# Designing a minibinder for an OmpA-like domain

The target is an OmpA-like domain-containing protein from Rhodocyclales.

Target sequence: MGRIQLDQLANRIRELNLNVVLAVGHTDRLGSNAYNQRLSERRVAAVKSYLVSQGVEAGRIYTEGRGESQPLTGTACDAIVNRAELIACLQPDRRVEVIALR

Starting binder sequence: MSEFDDLTVIFRSASGATGQLRILDGDRSHVRARVIQERDGRRRVTERSFRSPNSEERFLQALRFFLEALRRQ

Structure prediction before any mutation:
Amino acid sequence: MGRIQLDQLANRIRELNLNVVLAVGHTDRLGSNAYNQRLSERRVAAVKSYLVSQGVEAGRIYTEGRGESQPLTGTACDAIVNRAELIACLQPDRRVEVIALR
Amino acid sequence: MSEFDDLTVIFRSASGATGQLRILDGDRSHVRARVIQERDGRRRVTERSFRSPNSEERFLQALRFFLEALRRQ
């Protein structure tokens, strides 16, 4: 990946006028609370590290891992017994939310 | 399942623009990435595949694709 491509991408981020970035990591409810907390933190750390490498100022990127505490799926998957089907149903909870504030 | 497989990155801005990067399952060296963009009620979906034996590297390639797609909006 060449320096020219990185410069173009950094210019695009600045063109979007991103003053503050909030990145919040989440997991599904499978696994221990402690494991999921660490996983959500690693996910947002990777996103932040990438944004910094692309020229976003580190001090304008705020990250938080919230483990499984804020599911999007609510109780929608509670009746599912088959393990593979349950993992597929819970997919929306496996996410990083990135919010750009002006 | 890797930390970075079968994962969604959701982008939201104060202006209401939204985008979503979905890391889809693939084989051990390959992943499909889907970008869904919405602005002013219009929706655009693009997909691209990436190869690398390293799951974090595949994720980072998908993030680059995502940022480039957001720029074109």

All structures and binding changes here are computed predictions for each variant, and none has been measured.

1. What happens when the binder's first strand takes L7D and I10K? The design is expected to be a much weaker binder, and the model cannot place it reliably. Originally, binder L7 rests against target R43, R94 and R95, while binder I10 lies against target E97 and forms backbone hydrogen bonds with V96 and V98. Charged replacements probably disrupt this pairing of strands, though either mutation could be responsible. The starting design is kept.

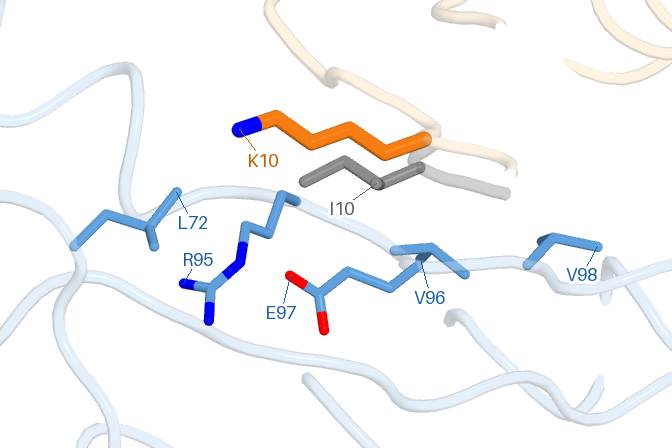
I10K near target R95, V96, E97 and V98, with the old side chain gray, the new one orange and target residues blue. The close-ups each come from a single predicted structure, whose polar contacts are dashed; the text counts only contacts that most of the models share.

2. How does the same strand respond to V9D and I10S? The modelled interaction gets much weaker. Binder V9 only grazes target V96 and V98, but I10 pairs with their backbone. After the mutations, the binder sits differently and neither position holds a lasting contact. Valine and isoleucine favor strands more than aspartate and serine do, so the binding strand may be destabilized.

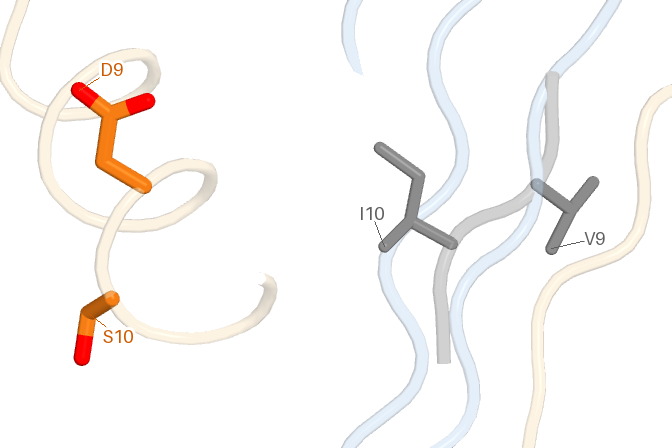
V9D and I10S, with the old binder overlaid on the new pose and no target residue near enough to draw.

3. What do R64E and L70E do in the binder's helix? They are expected to hurt badly. Binder position 64 leaves target Y50 for L9 and R12, and position 70 loses its backbone hydrogen bond to target R12. Binder E64 and E68 both form salt bridges with that arginine, but binder F4 loses target R43 and binder D6 loses its backbone bond to R94. The new charge pairs seem to draw the binder away from better contacts.

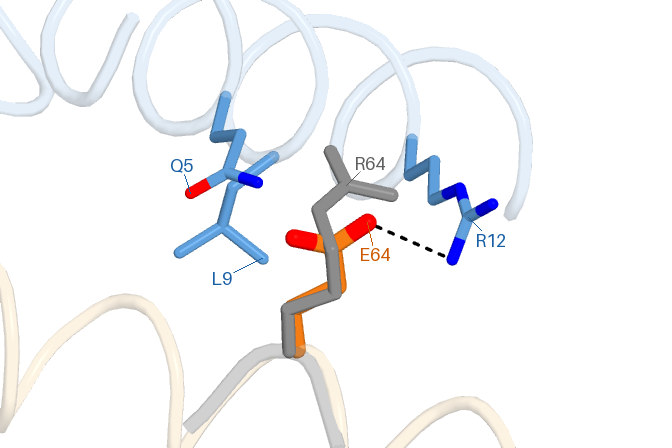
R64E near target Q5, L9 and R12, with the old binder overlaid on the new pose.

4. How do L7Q in the first strand and A14E in the following loop fare? They come out behind in the prediction. Binder Q7 gains a hydrogen bond to target R43 but gives up leucine's contact with R95. Binder E14 keeps the backbone bond to target A100, touches L101 and bonds to the backbone of R102. The added polar contacts may not repay the loss of a nonpolar side chain at position 7, though the mutations are not separated.

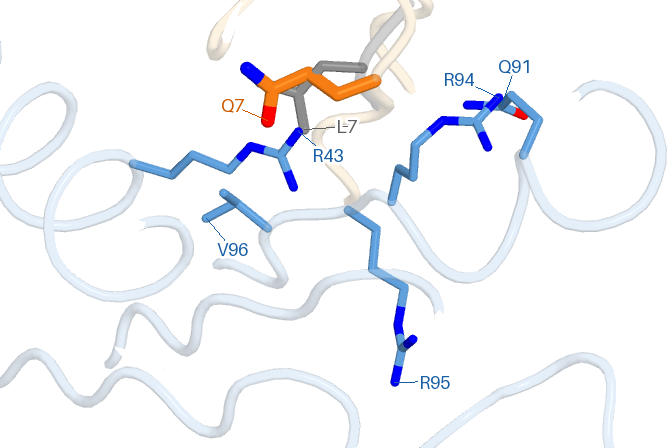
L7Q among target R43, Q91, R94, R95 and V96.

5. What is the effect of R22Q in the second strand with L70V in the helix? Predicted binding is about the same. Binder R22 had rested against and hydrogen-bonded to target Q91, and binder L70 had a backbone bond to target R12. Neither replacement keeps these contacts, which suggests they are dispensable here. The starting design remains the best design so far.

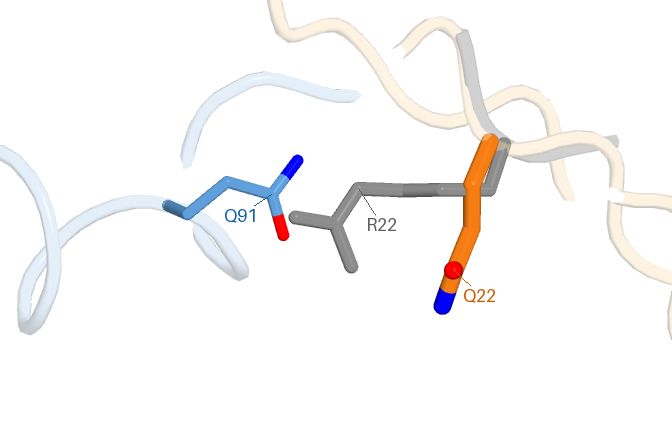
R22Q beside target Q91.

6. What follows from D6N and T8D, where the opening loop enters the first strand? The modelled interaction gets stronger. Binder N6 gives up the salt bridge to target R94 but keeps backbone bonds to Q91 and R94. Binder D8 preserves threonine's hydrogen bonds to target Q91, R94 and V96 and adds contact with R95, while binder I23 gains a backbone bond to Q91. The negative charge may be better placed at position 8, next to target R95. Both mutations are carried forward.

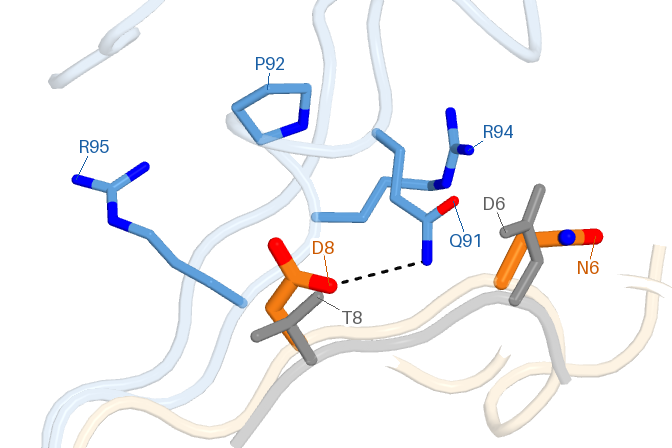
D6N and T8D beside target Q91, P92, R94 and R95.

7. How does the design respond to E3D in the opening loop and L67F in the helix? It comes out ahead in the prediction. The shorter binder D3 lies less closely against target R42 but retains their salt bridge, along with its contacts to L39 and R43. Binder position 67 trades target L16 for L51 while keeping Y50, and binder F59 and L63 now reach target A46 and V47, respectively. The aromatic ring may seat the helix better on this hydrophobic patch, although E3D could contribute too. Both mutations stay.

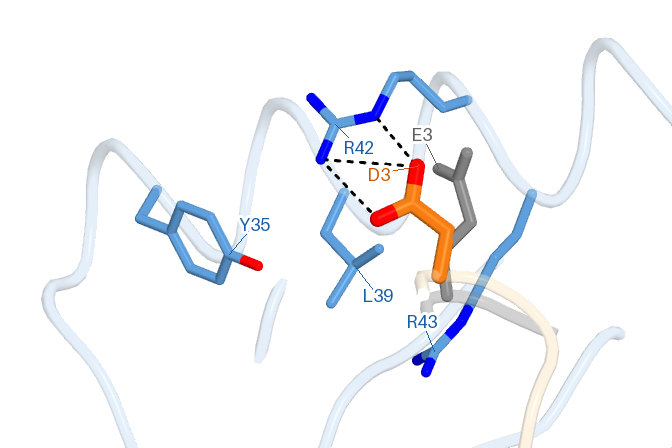
E3D near target Y35, L39, R42 and R43.

8. What if the binder takes F4A in the opening loop and F67L in the helix? This is expected to hurt greatly. Alanine cannot reach target R43 and A46 as binder F4 does, and neighboring D3 loses its hold on target L39, R42 and R43. Binder L67 touches target I13 and L16 in place of Y50 and L51. The rings may anchor separate parts of the interface, but their individual shares are unknown.

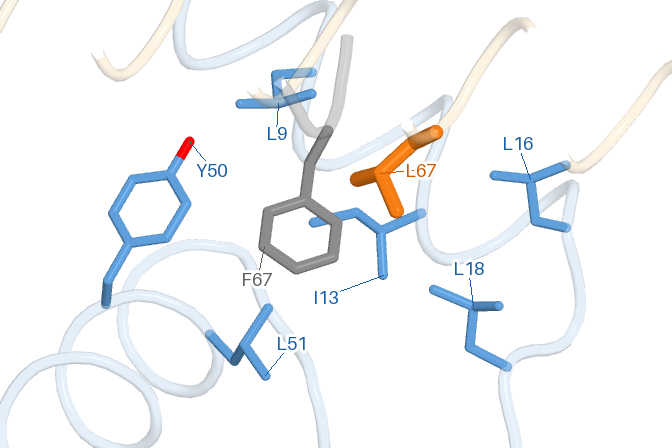
F67L among target L9, I13, L16, L18, Y50 and L51.

9. What comes of L7M in the first strand and S15A in the next loop? Predicted binding is essentially unchanged. Binder M7 covers target R43, R94 and R95 as leucine does, and adds a backbone bond to Q91. Binder N6 loses its own bond to Q91, and binder D8 and I10 lose target R95. Position 15 stays clear of the target. A flexible, nonpolar methionine seems an adequate substitute for leucine, but neither mutation is kept.

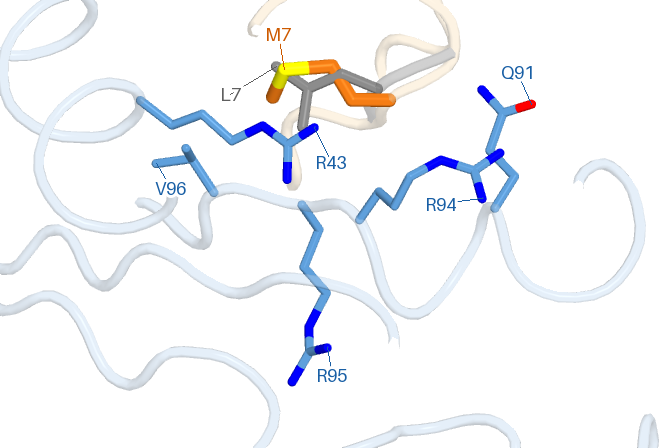
L7M among target R43, Q91, R94, R95 and V96.

10. What do I23M and G26I do in the second strand? They are expected to help. Binder M23 keeps the backbone bond to target Q91, position 26 has no lasting target contact before or after, and binder D3 settles against target R42. These contacts hardly explain the gain. Replacing a flexible glycine with a strand-favoring isoleucine may steady the binder's own sheet. With both mutations, this becomes the best design so far.

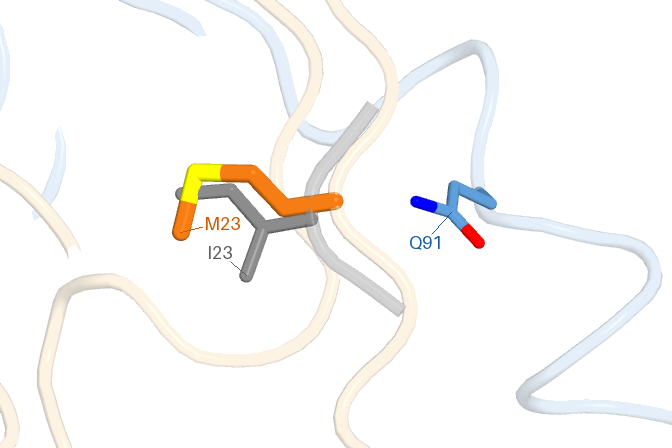
I23M beside target Q91.

11. How do D8I in the first strand and R72A at the helix's end compare? The design is expected to be a weaker binder. Binder I8 keeps the backbone pairing with target R94 and V96, but it loses R95 and touches Q91 without hydrogen-bonding to it. Binder R22 and M23 also lose Q91. Since position 72 is out of contact either way, the missing polar group at position 8 is the likelier cause.

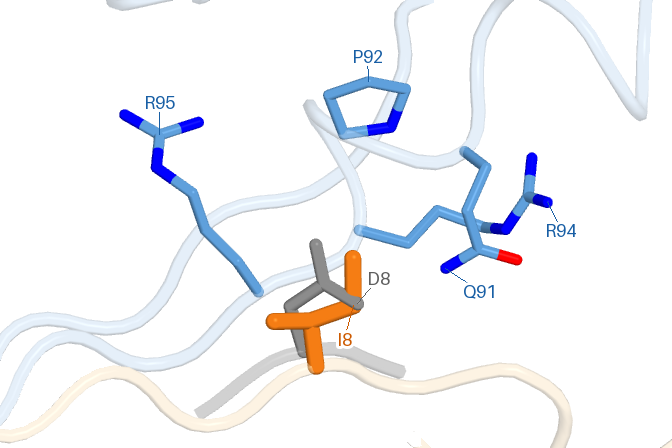
D8I beside target Q91, P92, R94 and R95.

12. What happens with F11N and S13V in the first strand? The modelled interaction gets weaker. Binder F11 covers target V98 and A100, whereas asparagine only brushes V98. Position 13 grazes target A100 as either serine or valine. The loss probably comes from putting a small polar side chain against a nonpolar stretch of the target's strand.

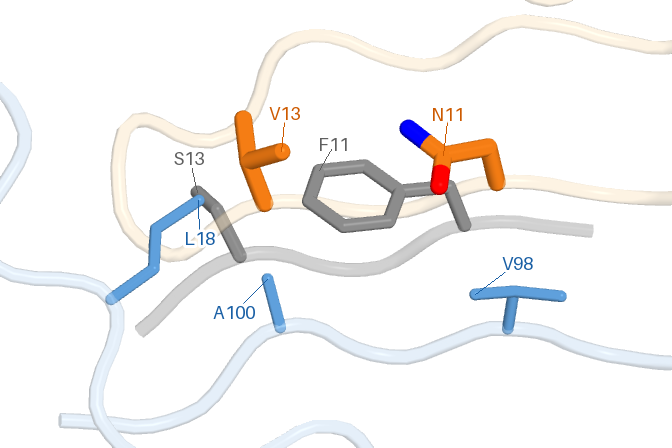
F11N and S13V near target L18, V98 and A100.

13. What about D8Y in the first strand with R71Y in the helix? The pair comes out behind in the prediction. Binder Y8 keeps the strand pairing and leans on target Q91 and R95, but the hydrogen bond to Q91 disappears. Binder R22 and M23 again lose Q91, binder L7 loses target R94, and position 71 remains out of contact. As with isoleucine, bulk at position 8 seems a poor substitute for a short hydrogen-bonding side chain.

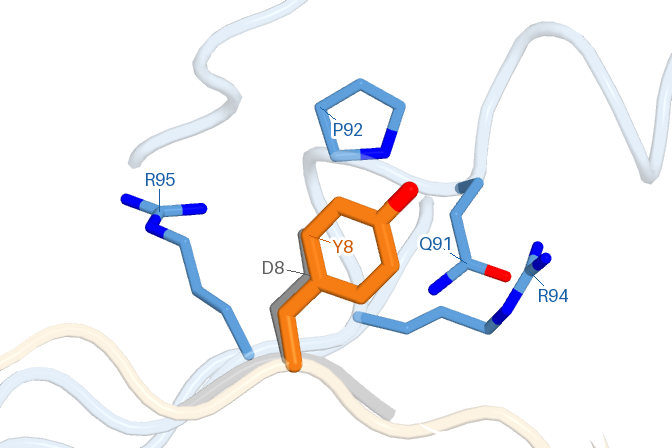
D8Y beside target Q91, P92, R94 and R95.

14. How does the helix take L63Y and R71W? The design is expected to be a far weaker binder. Binder Y63 touches target Y50 as leucine does, and W71 reaches target L9, R12 and L16, where arginine had no lasting contact. Meanwhile, binder F4 loses target R43, binder L7 exchanges R94 for V96, and N6 moves against R94. The larger rings may shift the binder enough to disturb its opening loop.

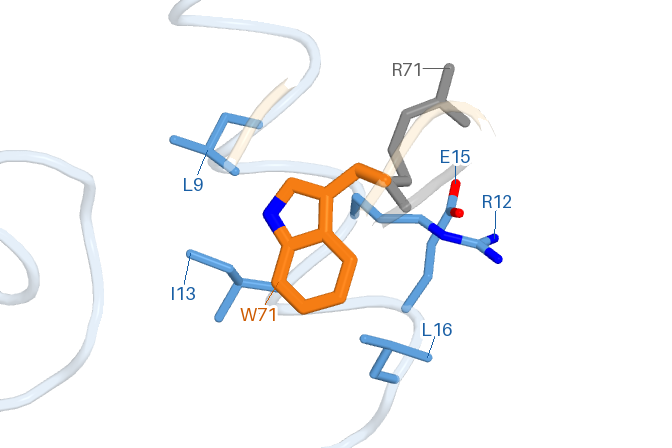
R71W near target L9, R12, I13, E15 and L16.

15. What is the result of F4D in the opening loop and R22I in the second strand? The modelled interaction gets much weaker. Binder D4 loses target R43 and A46, and I22 loses Q91. Binder D3 loosens against target R42, while N6 and M23 lose backbone bonds to R94 and Q91, respectively. Because R22 was dispensable in design 5, the missing ring is the main suspect, even with an acidic replacement near the target's arginines.

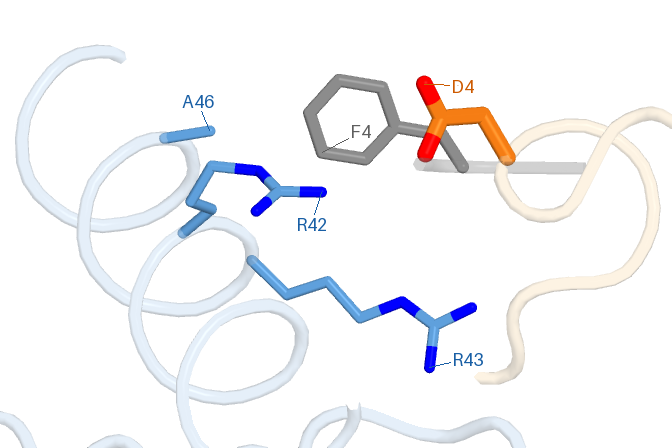
F4D near target R42, R43 and A46.

16. How do L7H and M23Y, one in each of the first two strands, fare? They fall far behind in the prediction. Like glutamine earlier, binder H7 hydrogen-bonds to target R43 and loses R95, although it also reaches V96. Binder Y23 loses the backbone bond to target Q91, and N6 and R22 let go of Q91 as well. Both the polar ring at position 7 and the bulk at 23 may contribute.

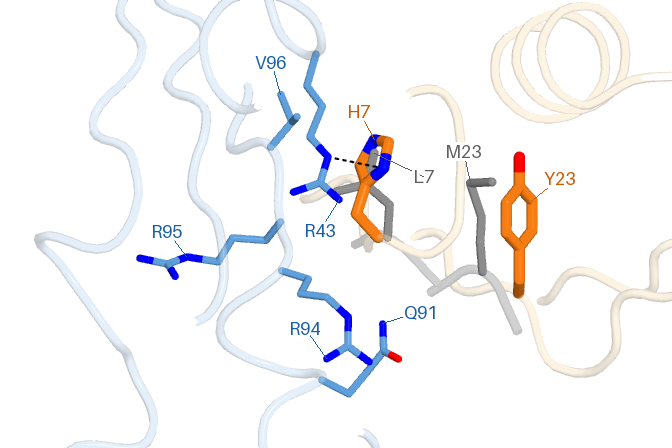
L7H and M23Y near target R43, Q91, R94, R95 and V96.

17. What changes with L24I in the second strand and R71Q in the helix? Predicted binding holds about level. Binder position 24 only skims target Q91 in either form, and Q71 picks up contact with target L16. Both positions appear peripheral enough to tolerate modest changes, and neither mutation is kept.

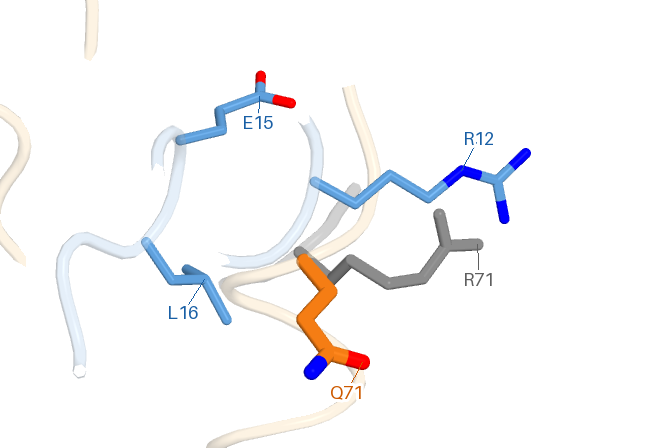
R71Q near target R12, E15 and L16.

18. What do F4R in the opening loop and R22S in the second strand do? They are expected to hurt severely. Binder R4 leaves target R43 and A46 to form a salt bridge with D28 and lie against R94. Binder S22 loses target Q91, D3 loosens against R42, and L7 gains V96. As with alanine and aspartate, the likely cost is vacating the phenylalanine's site, which the new salt bridge does not appear to offset.

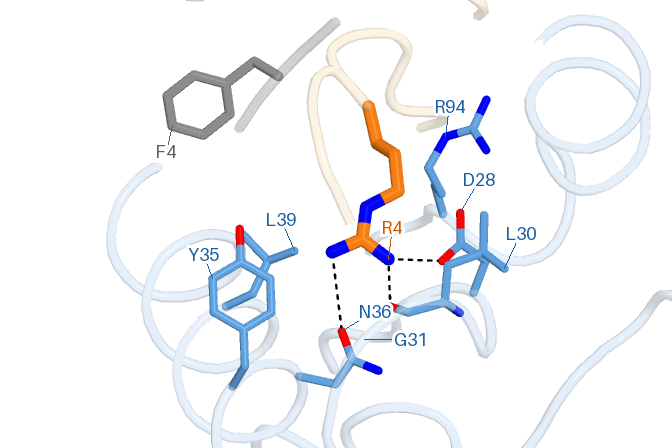
F4R near target D28, Y35, L39 and R94, with the old binder overlaid on the new pose.

The best design overall is design 10, which carries E3D, D6N, T8D, I23M, G26I and L67F. It is expected to be a much stronger binder than the starting design, and its interface is predicted with confidence.

Final binder sequence: MSDFDNLDVIFRSASGATGQLRMLDIDRSHVRARVIQERDGRRRVTERSFRSPNSEERFLQALRFFFEALRRQ

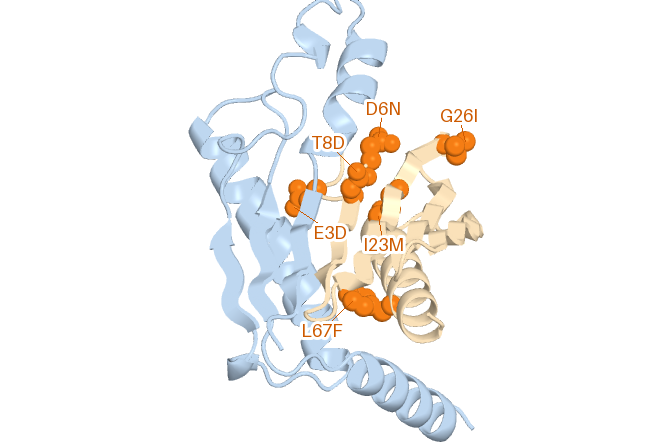
The final complex, with the target pale blue, the binder pale orange and side chains that differ from the start shown as orange spheres.

The predictions favor a binder whose residues 8 to 14 pair backbone to backbone with target R94 to A100. Along this stretch they favor a short hydrogen-bonding residue at 8, such as aspartate, facing target Q91 and R95. They also favor strand-forming residues at 9 and 10 and a large hydrophobic side chain at 11 over target V98 and A100. Binder R12 forms a salt bridge with target E97, though it is never varied.

Ahead of the strand, the predictions favor an acidic residue at 3 for target R42, phenylalanine at 4 against R43 and A46, and leucine or methionine at 7 among the target's arginines. On the binder's helix, F59, L60, L63, R64 and F67 cover the patch formed by target V47, Y50 and L51.

The predictions argue against removing the ring at 4 or 11, placing polar residues at 7, 9 or 10, and adding bulk at 8. Enlarging positions 63 and 71 together also fares poorly in the model, as do new salt bridges gained at the expense of these core contacts.